A phenylalanine sits on a helix of csoR, a copper-sensing transcriptional repressor from Actinomycetota, with its ring between a lysine and a serine. The helical surface around it is the site for an 89-residue minibinder.

Target sequence: MDIPQSELADVIKRLKRVEGQIGGIVRMIEDGRDCSAVVTQLAAASKALSKAGFAVVSTGMRYCSTSEDGKARELDLRELERLFLSLA

Starting binder: MSEIKKLRKAFLKEAGPLLKDMKELGASEEDIQLAEVFTRFGDRYAIFLLSSPDSSSSAAISRLADKNADILDELREILEEVKKKKKKQ

Modelled complex:
Amino acid sequence: MDIPQSELADVIKRLKRVEGQIGGIVRMIEDGRDCSAVVTQLAAASKALSKAGFAVVSTGMRYCSTSEDGKARELDLRELERLFLSLA
Amino acid sequence: MSEIKKLRKAFLKEAGPLLKDMKELGASEEDIQLAEVFTRFGDRYAIFLLSSPDSSSSAAISRLADKNADILDELREILEEVKKKKKKQ
Repeated sequence: MDIPQSELADVIKRLKRVEGQIGGIVRMIEDGRDCSAVVTQLAAASKALSKAGFAVVSTGMRYCSTSEDGKARELDLRELERLFLSLA
Repeated sequence: MSEIKKLRKAFLKEAGPLLKDMKELGASEEDIQLAEVFTRFGDRYAIFLLSSPDSSSSAAISRLADKNADILDELREILEEVKKKKKKQ
């Protein structure tokens, strides 16, 4: 399934935010920060990444709902369901 | 009843009226189908978690609650879009 990049702008923004969070966590480890603080930030980044994953699936669902090809739409929605369950 | 089953029932109880409101406002077939797909994904996720060995864990409960909230937000957004289309008519 090919979602146009223009439809994924919010997803890219969310992923860039997660990328920054991961970079911050790496720096925390390099600076010898407390394990509890690092794990707390890992949990926050993990939740943010899960939100980005949902944004991909929801964008795909909205895009597929505009498709005029019912058979291709049905196949794409089944793949999106599989991907949604895998992100869980 | 397990917490996953309670969350599943609560989700469906919240989603149902939203779909009903969309239909009563004359939402397009595309909007209704999108809302039904979102609702089905949420329900399927709950069923998936119930088949999992750790279905009673606080992590599983938290993940379902988060996904339910995200999906309900999408349904509310669709309903708001339907309301805007109705006003433009």

That phenylalanine is target F54, and the binder faces the site with its second and third helices. Every structure and binding effect here, however believable, is computed rather than measured. Each variant is compared with the template, the best design so far. Mutations are always in the binder, and the partners they contact are always target residues.

## Variant 1

Problem: F41 lies against target M61, L80, E81 and F84, K67 rests on F84, and E30 grazes S65. What do E30->D, F41->L and K67->E do?

Solution: Predicted binding is essentially unchanged, and the template stays. L41 still meets target M61 and F84, E67 keeps F84, and binder R40 gains a salt bridge to target E81. A smaller hydrophobic side chain seems adequate at 41.

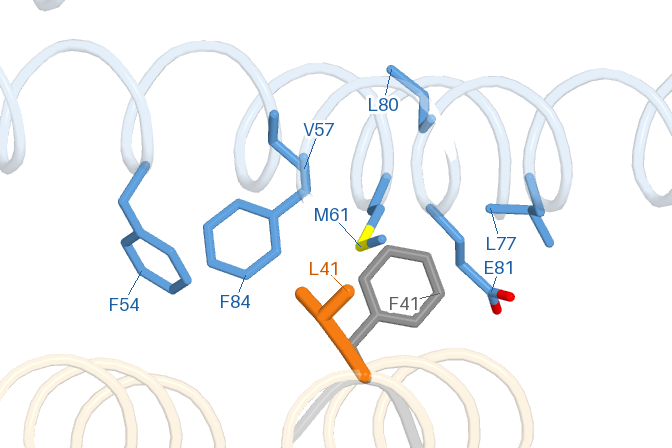
F41->L near target M61 and F84, with the old side chain gray, the new one orange and target residues blue. In every panel, a dashed line is a polar contact in that particular model; the text counts only contacts that most of the models share.

## Variant 2

Problem: L34 contacts target M61, R62 and S65, F41 covers M61 and F84, and E77 brushes R62. How do L34->Y, F41->A and E77->Q fare?

Solution: They reduce predicted binding, and no reliable complex emerges. Alanine may leave a hollow at 41, or tyrosine may crowd position 34.

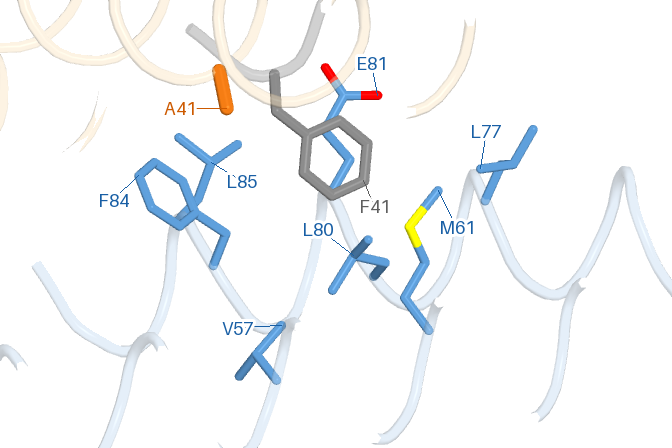
F41->A beside target M61, L80 and F84.

## Variant 3

Problem: L34 sits on target M61, R62 and S65, Y45 on F84, L85 and A88, and D66 pairs with K47. What follows from L34->E, Y45->M and D66->W?

Solution: Predicted binding is reduced, with the binder's placement uncertain. Charging a hydrophobic contact, removing a ring and giving up a salt bridge could each contribute.

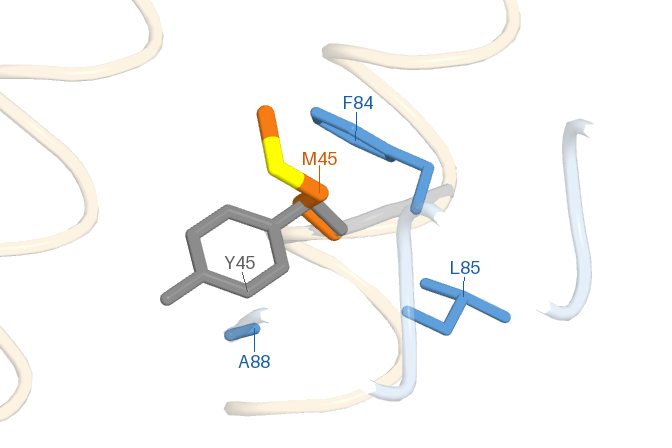
Y45->M, overlaid on the template's pose, with target F84, L85 and A88.

## Variant 4

Problem: L34 and F41 share target M61, while binder E74 touches F54 and S58 and pairs with R62. What about L34->M, F41->Q and E74->D?

Solution: This variant has reduced predicted binding and no dependable pose. Polar glutamine probably suits the greasy patch poorly, and aspartate may fall short of target R62.

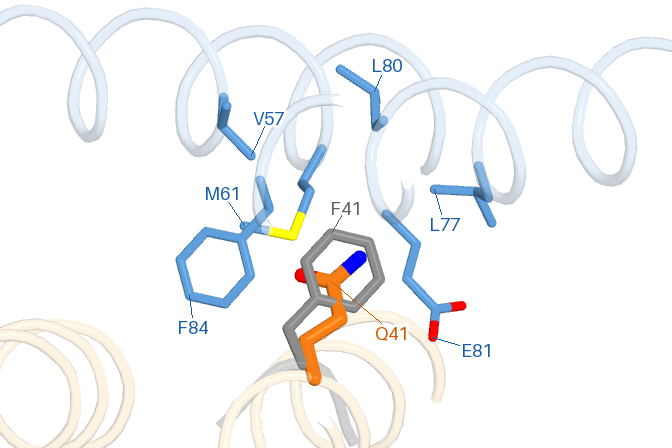
F41->Q, overlaid on the template's pose, among target M61, L80 and F84.

## Variant 5

Problem: F38 contacts target S58 and M61, F41 covers M61 and F84, and R44 forms a salt bridge with E81. What is the effect of F38->W, F41->E and R44->H?

Solution: Predicted binding is reduced, and the model cannot settle on an arrangement. Burying a carboxylate at 41 is a likely cost, though tryptophan's bulk may also matter.

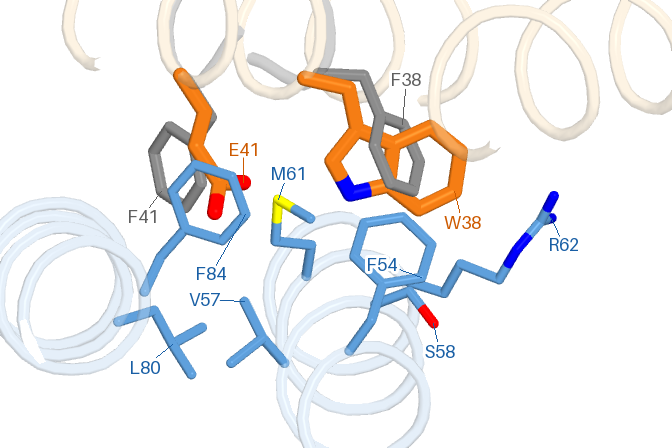
F41->E and F38->W, overlaid on the template's pose, near target S58, M61 and F84.

## Variant 6

Problem: V37 touches target M61 and L77, F41 lies between M61 and F84, and R44 pairs with E81. How do V37->S, F41->M and R44->E compare?

Solution: Predicted binding is greatly improved, and this becomes the template. M41 reaches target F54 and V57 as well as M61, E81 and F84, and S37 hydrogen-bonds to E81. E44 rests on target L85, despite the like charge of nearby E81. Flexible methionine may fit the patch better than a rigid ring, but no mutation is tested alone.

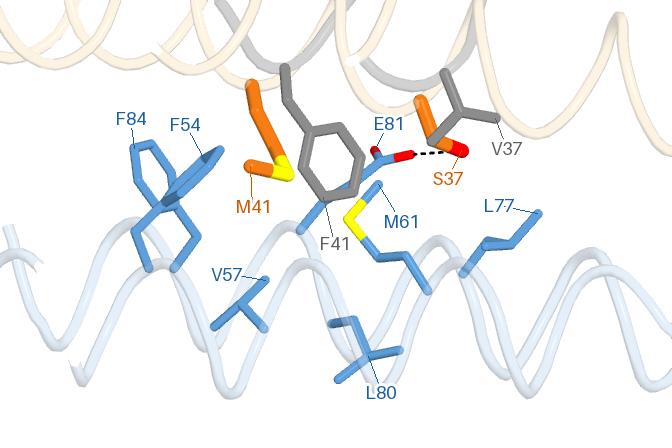
F41->M and V37->S with target F54, V57, M61, E81 and F84.

## Variant 7

Problem: D66 now pairs with target K51, while binder E74 and E77 pair with R62, and E74 also touches F54. What happens with D66->L, E74->Q and E77->M?

Solution: Predicted binding is sharply reduced, leaving no trustworthy pose. Neutralizing these acids presumably removes attraction to the target's basic residues.

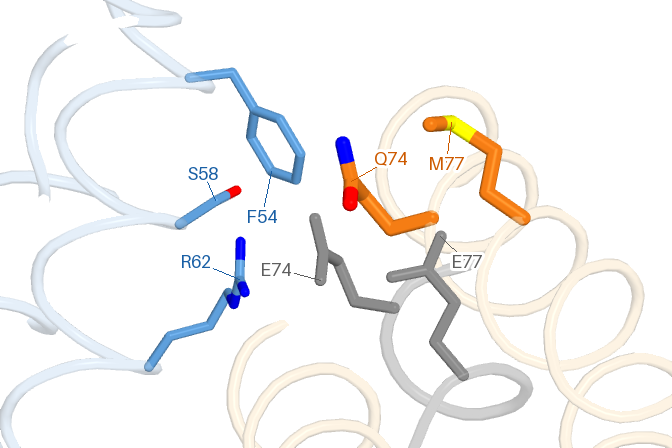
E74->Q and E77->M near target F54, S58 and R62.

## Variant 8

Problem: D66 and binder E74 pair with target K51 and R62 respectively, and I71 touches F54. What do D66->N, I71->V and E74->Q bring?

Solution: They greatly reduce predicted binding. N66 loses steady contact, Q74 trades its salt bridge for a hydrogen bond to target R62, and V71 keeps F54. The amides resemble the acids in shape, which points to the lost charge.

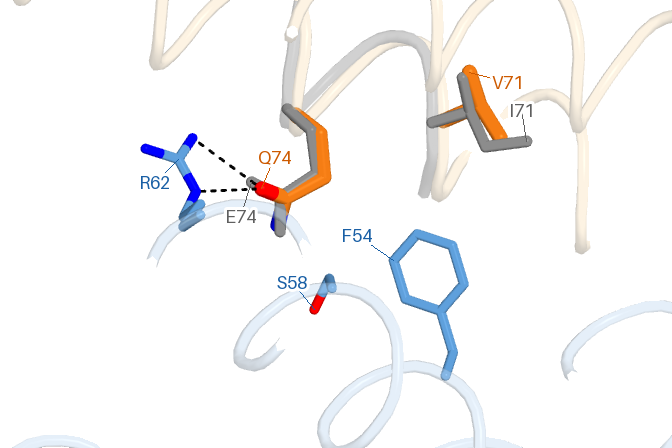
E74->Q and I71->V beside target F54 and R62.

## Variant 9

Problem: E30 pairs with target R73, F48 has no lasting partner, and K67 hydrogen-bonds to S50 and touches F84. What comes of E30->G, F48->K and K67->L?

Solution: Predicted binding is improved, so all three carry forward. L67 lies against target F54 and F84, K48 hydrogen-bonds to the backbone of L85, and G30 gives up the salt bridge. Leucine between the rings and the new hydrogen bond plausibly outweigh that loss.

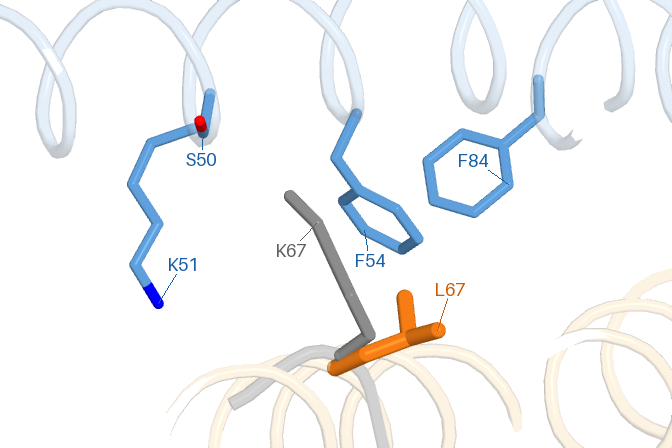
K67->L near target S50, F54 and F84.

## Variant 10

Problem: I71 touches target F54, whereas N68 and K84 make no steady contact. How do N68->K, I71->V and K84->A perform?

Solution: Predicted binding is about the same, and the template is kept. V71 still reaches target F54, and the other two remain off the interface. Isoleucine's extra carbon appears dispensable.

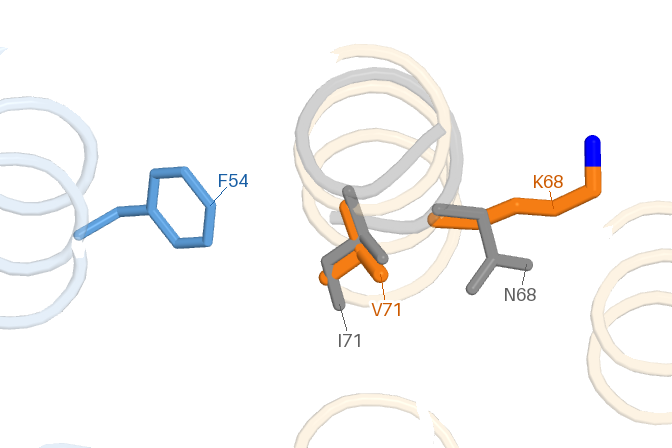
I71->V and N68->K with target F54.

## Variant 11

Problem: Q33 hydrogen-bonds to target R73, F38 spans F54, S58 and M61, and binder E74 touches F54 and pairs with R62. What results from Q33->E, F38->V and E74->I?

Solution: A large reduction in predicted binding follows, and the pose is unresolved. Valine probably cannot replace the ring's reach, and isoleucine cannot form a salt bridge.

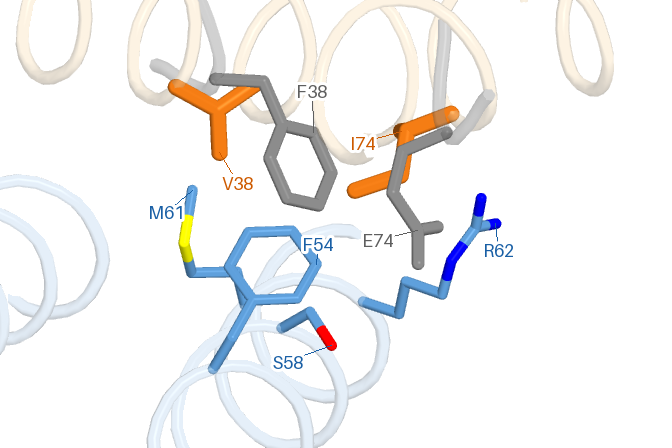
E74->I and F38->V, overlaid on the template's pose, near target F54, M61 and R62.

## Variant 12

Problem: F38 spans target F54, S58 and M61, D66 pairs with K47, and binder E74 with R62. What about F38->T, D66->E and E74->D?

Solution: Predicted binding is much reduced. T38 only grazes target M61, and D74 hydrogen-bonds to S58 and loses R62, while E66 keeps its salt bridge. Reach at 38 and 74 is the likelier explanation, since all the charges are retained.

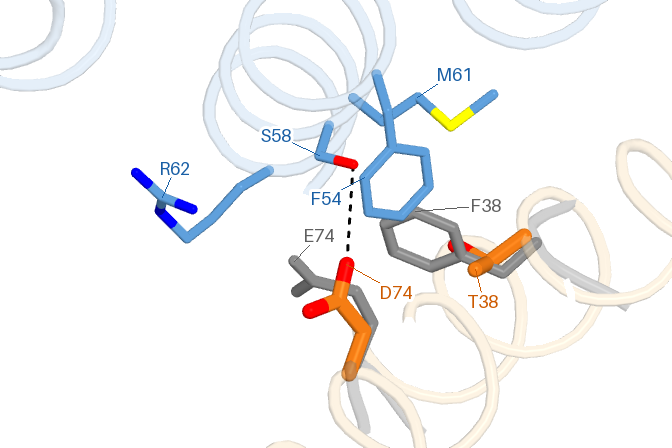
E74->D and F38->T with target F54, S58, M61 and R62.

## Variant 13

Problem: L67 contacts target F54 and F84, D70 touches F54 and pairs with K51, and I78 brushes R62. What do L67->F, D70->L and I78->V change?

Solution: Predicted binding is roughly unchanged, so none is adopted. F67 adds target A88, while L70 keeps F54 without the salt bridge. Either that bridge matters little or the added packing offsets it.

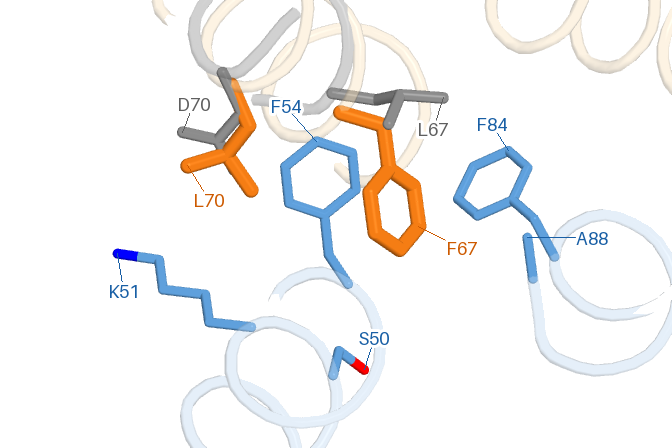
L67->F and D70->L near target K51, F54, F84 and A88.

## Variant 14

Problem: E29 pairs with target R73, R40 touches R78 and pairs with E81, and E44 rests on L85 near E81. How do E29->P, R40->M and E44->S turn out?

Solution: Predicted binding is reduced. S44 hydrogen-bonds to target E81, but P29 and M40 scarcely reach the target, and S37 loses its hydrogen bond. The lost salt bridges may cost more than relieving the repulsion gains.

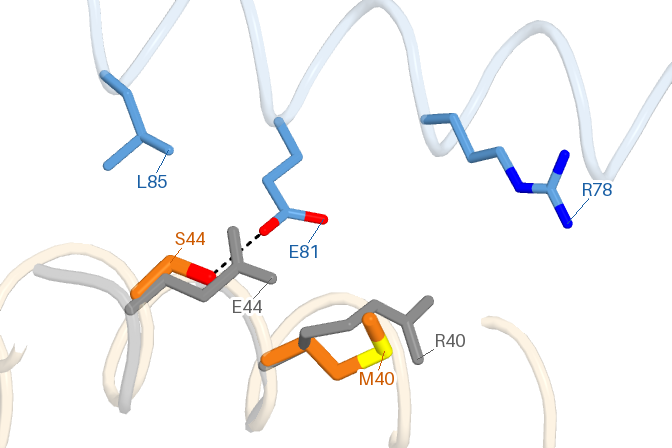
E44->S and R40->M beside target R78, E81 and L85.

## Variant 15

Problem: E29 pairs with target R73, S37 hydrogen-bonds to E81, and E44 touches L85. What follows from E29->K, S37->Y and E44->L?

Solution: Reduced predicted binding is the result. Y37 spreads over target E74, L77, R78 and E81, hydrogen-bonding to E74, and L44 keeps L85. K29 loses contact, so reversing its charge near target R73 may outweigh the extra packing.

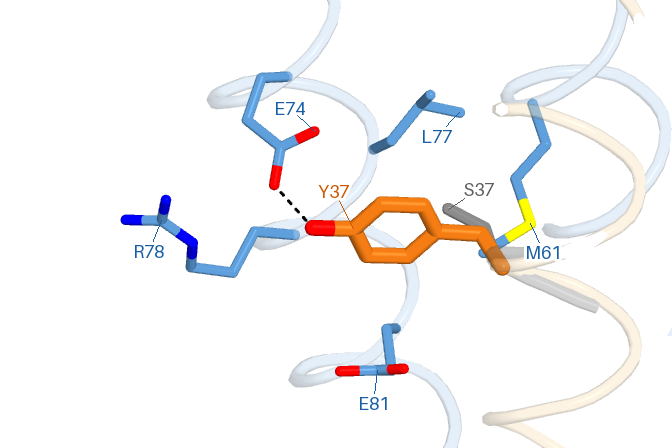
S37->Y among target E74, L77, R78 and E81.

## Variant 16

Problem: Binder L64, N68 and K85 have no steady target partners. What is the effect of L64->V, N68->K and K85->R?

Solution: Predicted binding is improved, making this the template. The new residues also stay off the target, while S37 gains target L77, M41 gains E81 and Y45 gains F84. A subtle shift in the binder's helices is possible, but direct contacts do not explain the gain.

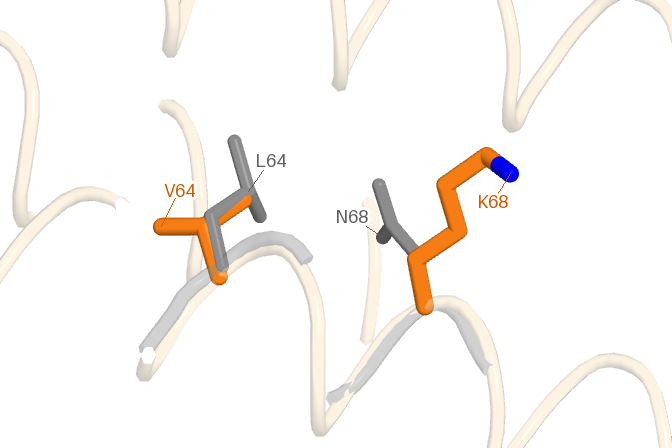
L64->V and N68->K, with no target residue close enough to draw.

## Variant 17

Problem: L34 contacts target M61, R62 and S65, Y45 covers F84, L85 and A88, and D66 pairs with K47. How do L34->R, Y45->E and D66->Q fare?

Solution: Predicted binding is greatly reduced, with no credible docking. Charged residues likely suit these packing positions poorly, and R34 would sit near the like charge of target R62.

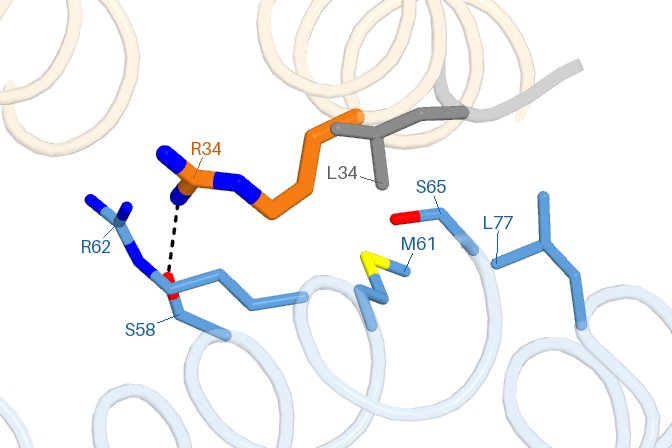
L34->R near target M61, R62 and S65.

## Variant 18

Problem: S37 touches target L77 and hydrogen-bonds to E81, F38 spans F54, S58 and M61, and L67 meets F54 and F84. What do S37->A, F38->Y and L67->K do?

Solution: They reduce predicted binding. Y38 keeps the ring's contacts and K67 adds a hydrogen bond to target S50, but A37 loses its bond and M41 leaves target F54 and V57. Looser central packing may be responsible.

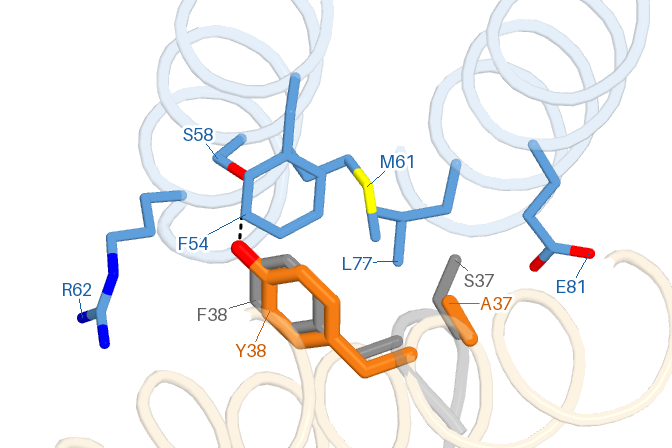
F38->Y and S37->A with target F54, S58, M61 and E81.

## Variant 19

Problem: L34 contacts target M61, R62 and S65, E44 touches L85, and D66 pairs with K47. What happens with L34->I, E44->S and D66->P?

Solution: Predicted binding is strongly reduced. I34 keeps target R62 but swaps M61 and S65 for L77, and S44 retains L85. P66 loses the salt bridge and may also distort helix 3.

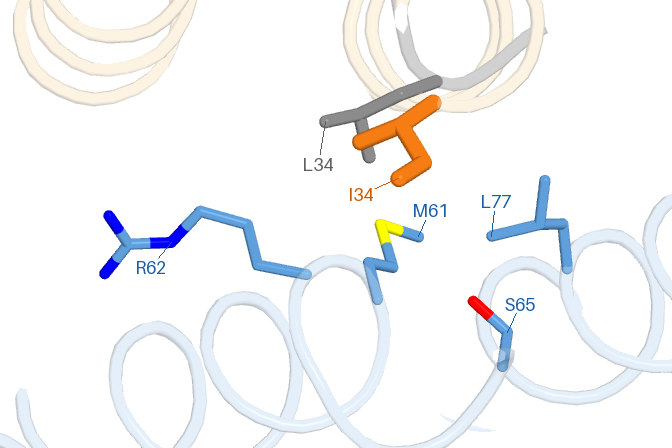
L34->I near target M61, R62, S65 and L77.

## What the predictions favor

The best design is variant 16, which also carries the mutations of variants 6 and 9. Its interface is modelled with confidence, and its predicted binding is greatly improved over the start.

Final binder: MSEIKKLRKAFLKEAGPLLKDMKELGASEGDIQLAESFTRMGDEYAIKLLSSPDSSSSAAISRVADLKADILDELREILEEVKKRKKKQ

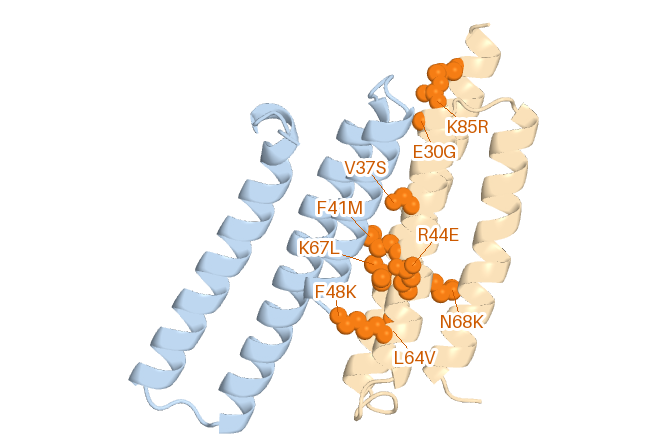
The final complex, with the target pale blue, the binder pale orange and side chains that differ from the start as orange spheres.

The predictions favor hydrophobic cover over target F54, V57, M61, F84 and L85, supplied by binder L34, F38, M41, Y45, L67 and I71. Position 41 accepts methionine, leucine or phenylalanine, position 67 suits leucine or phenylalanine, and valine can serve at 71. Every variant replacing L34, F38 or Y45 fares worse, though always alongside other mutations.

Around that core, the models favor acids facing the target's bases: binder D66 toward K47, E29 toward R73, and especially E74 toward R62, where both length and charge seem to matter. Binder D70 is more negotiable. Binder S37 and R40 supply polar partners for target E81, and K48 for the backbone of L85. The predictions argue against alanine or polar residues at 41, small side chains at 38, charges at 34 or 45, and removing the acids at 66 and 74.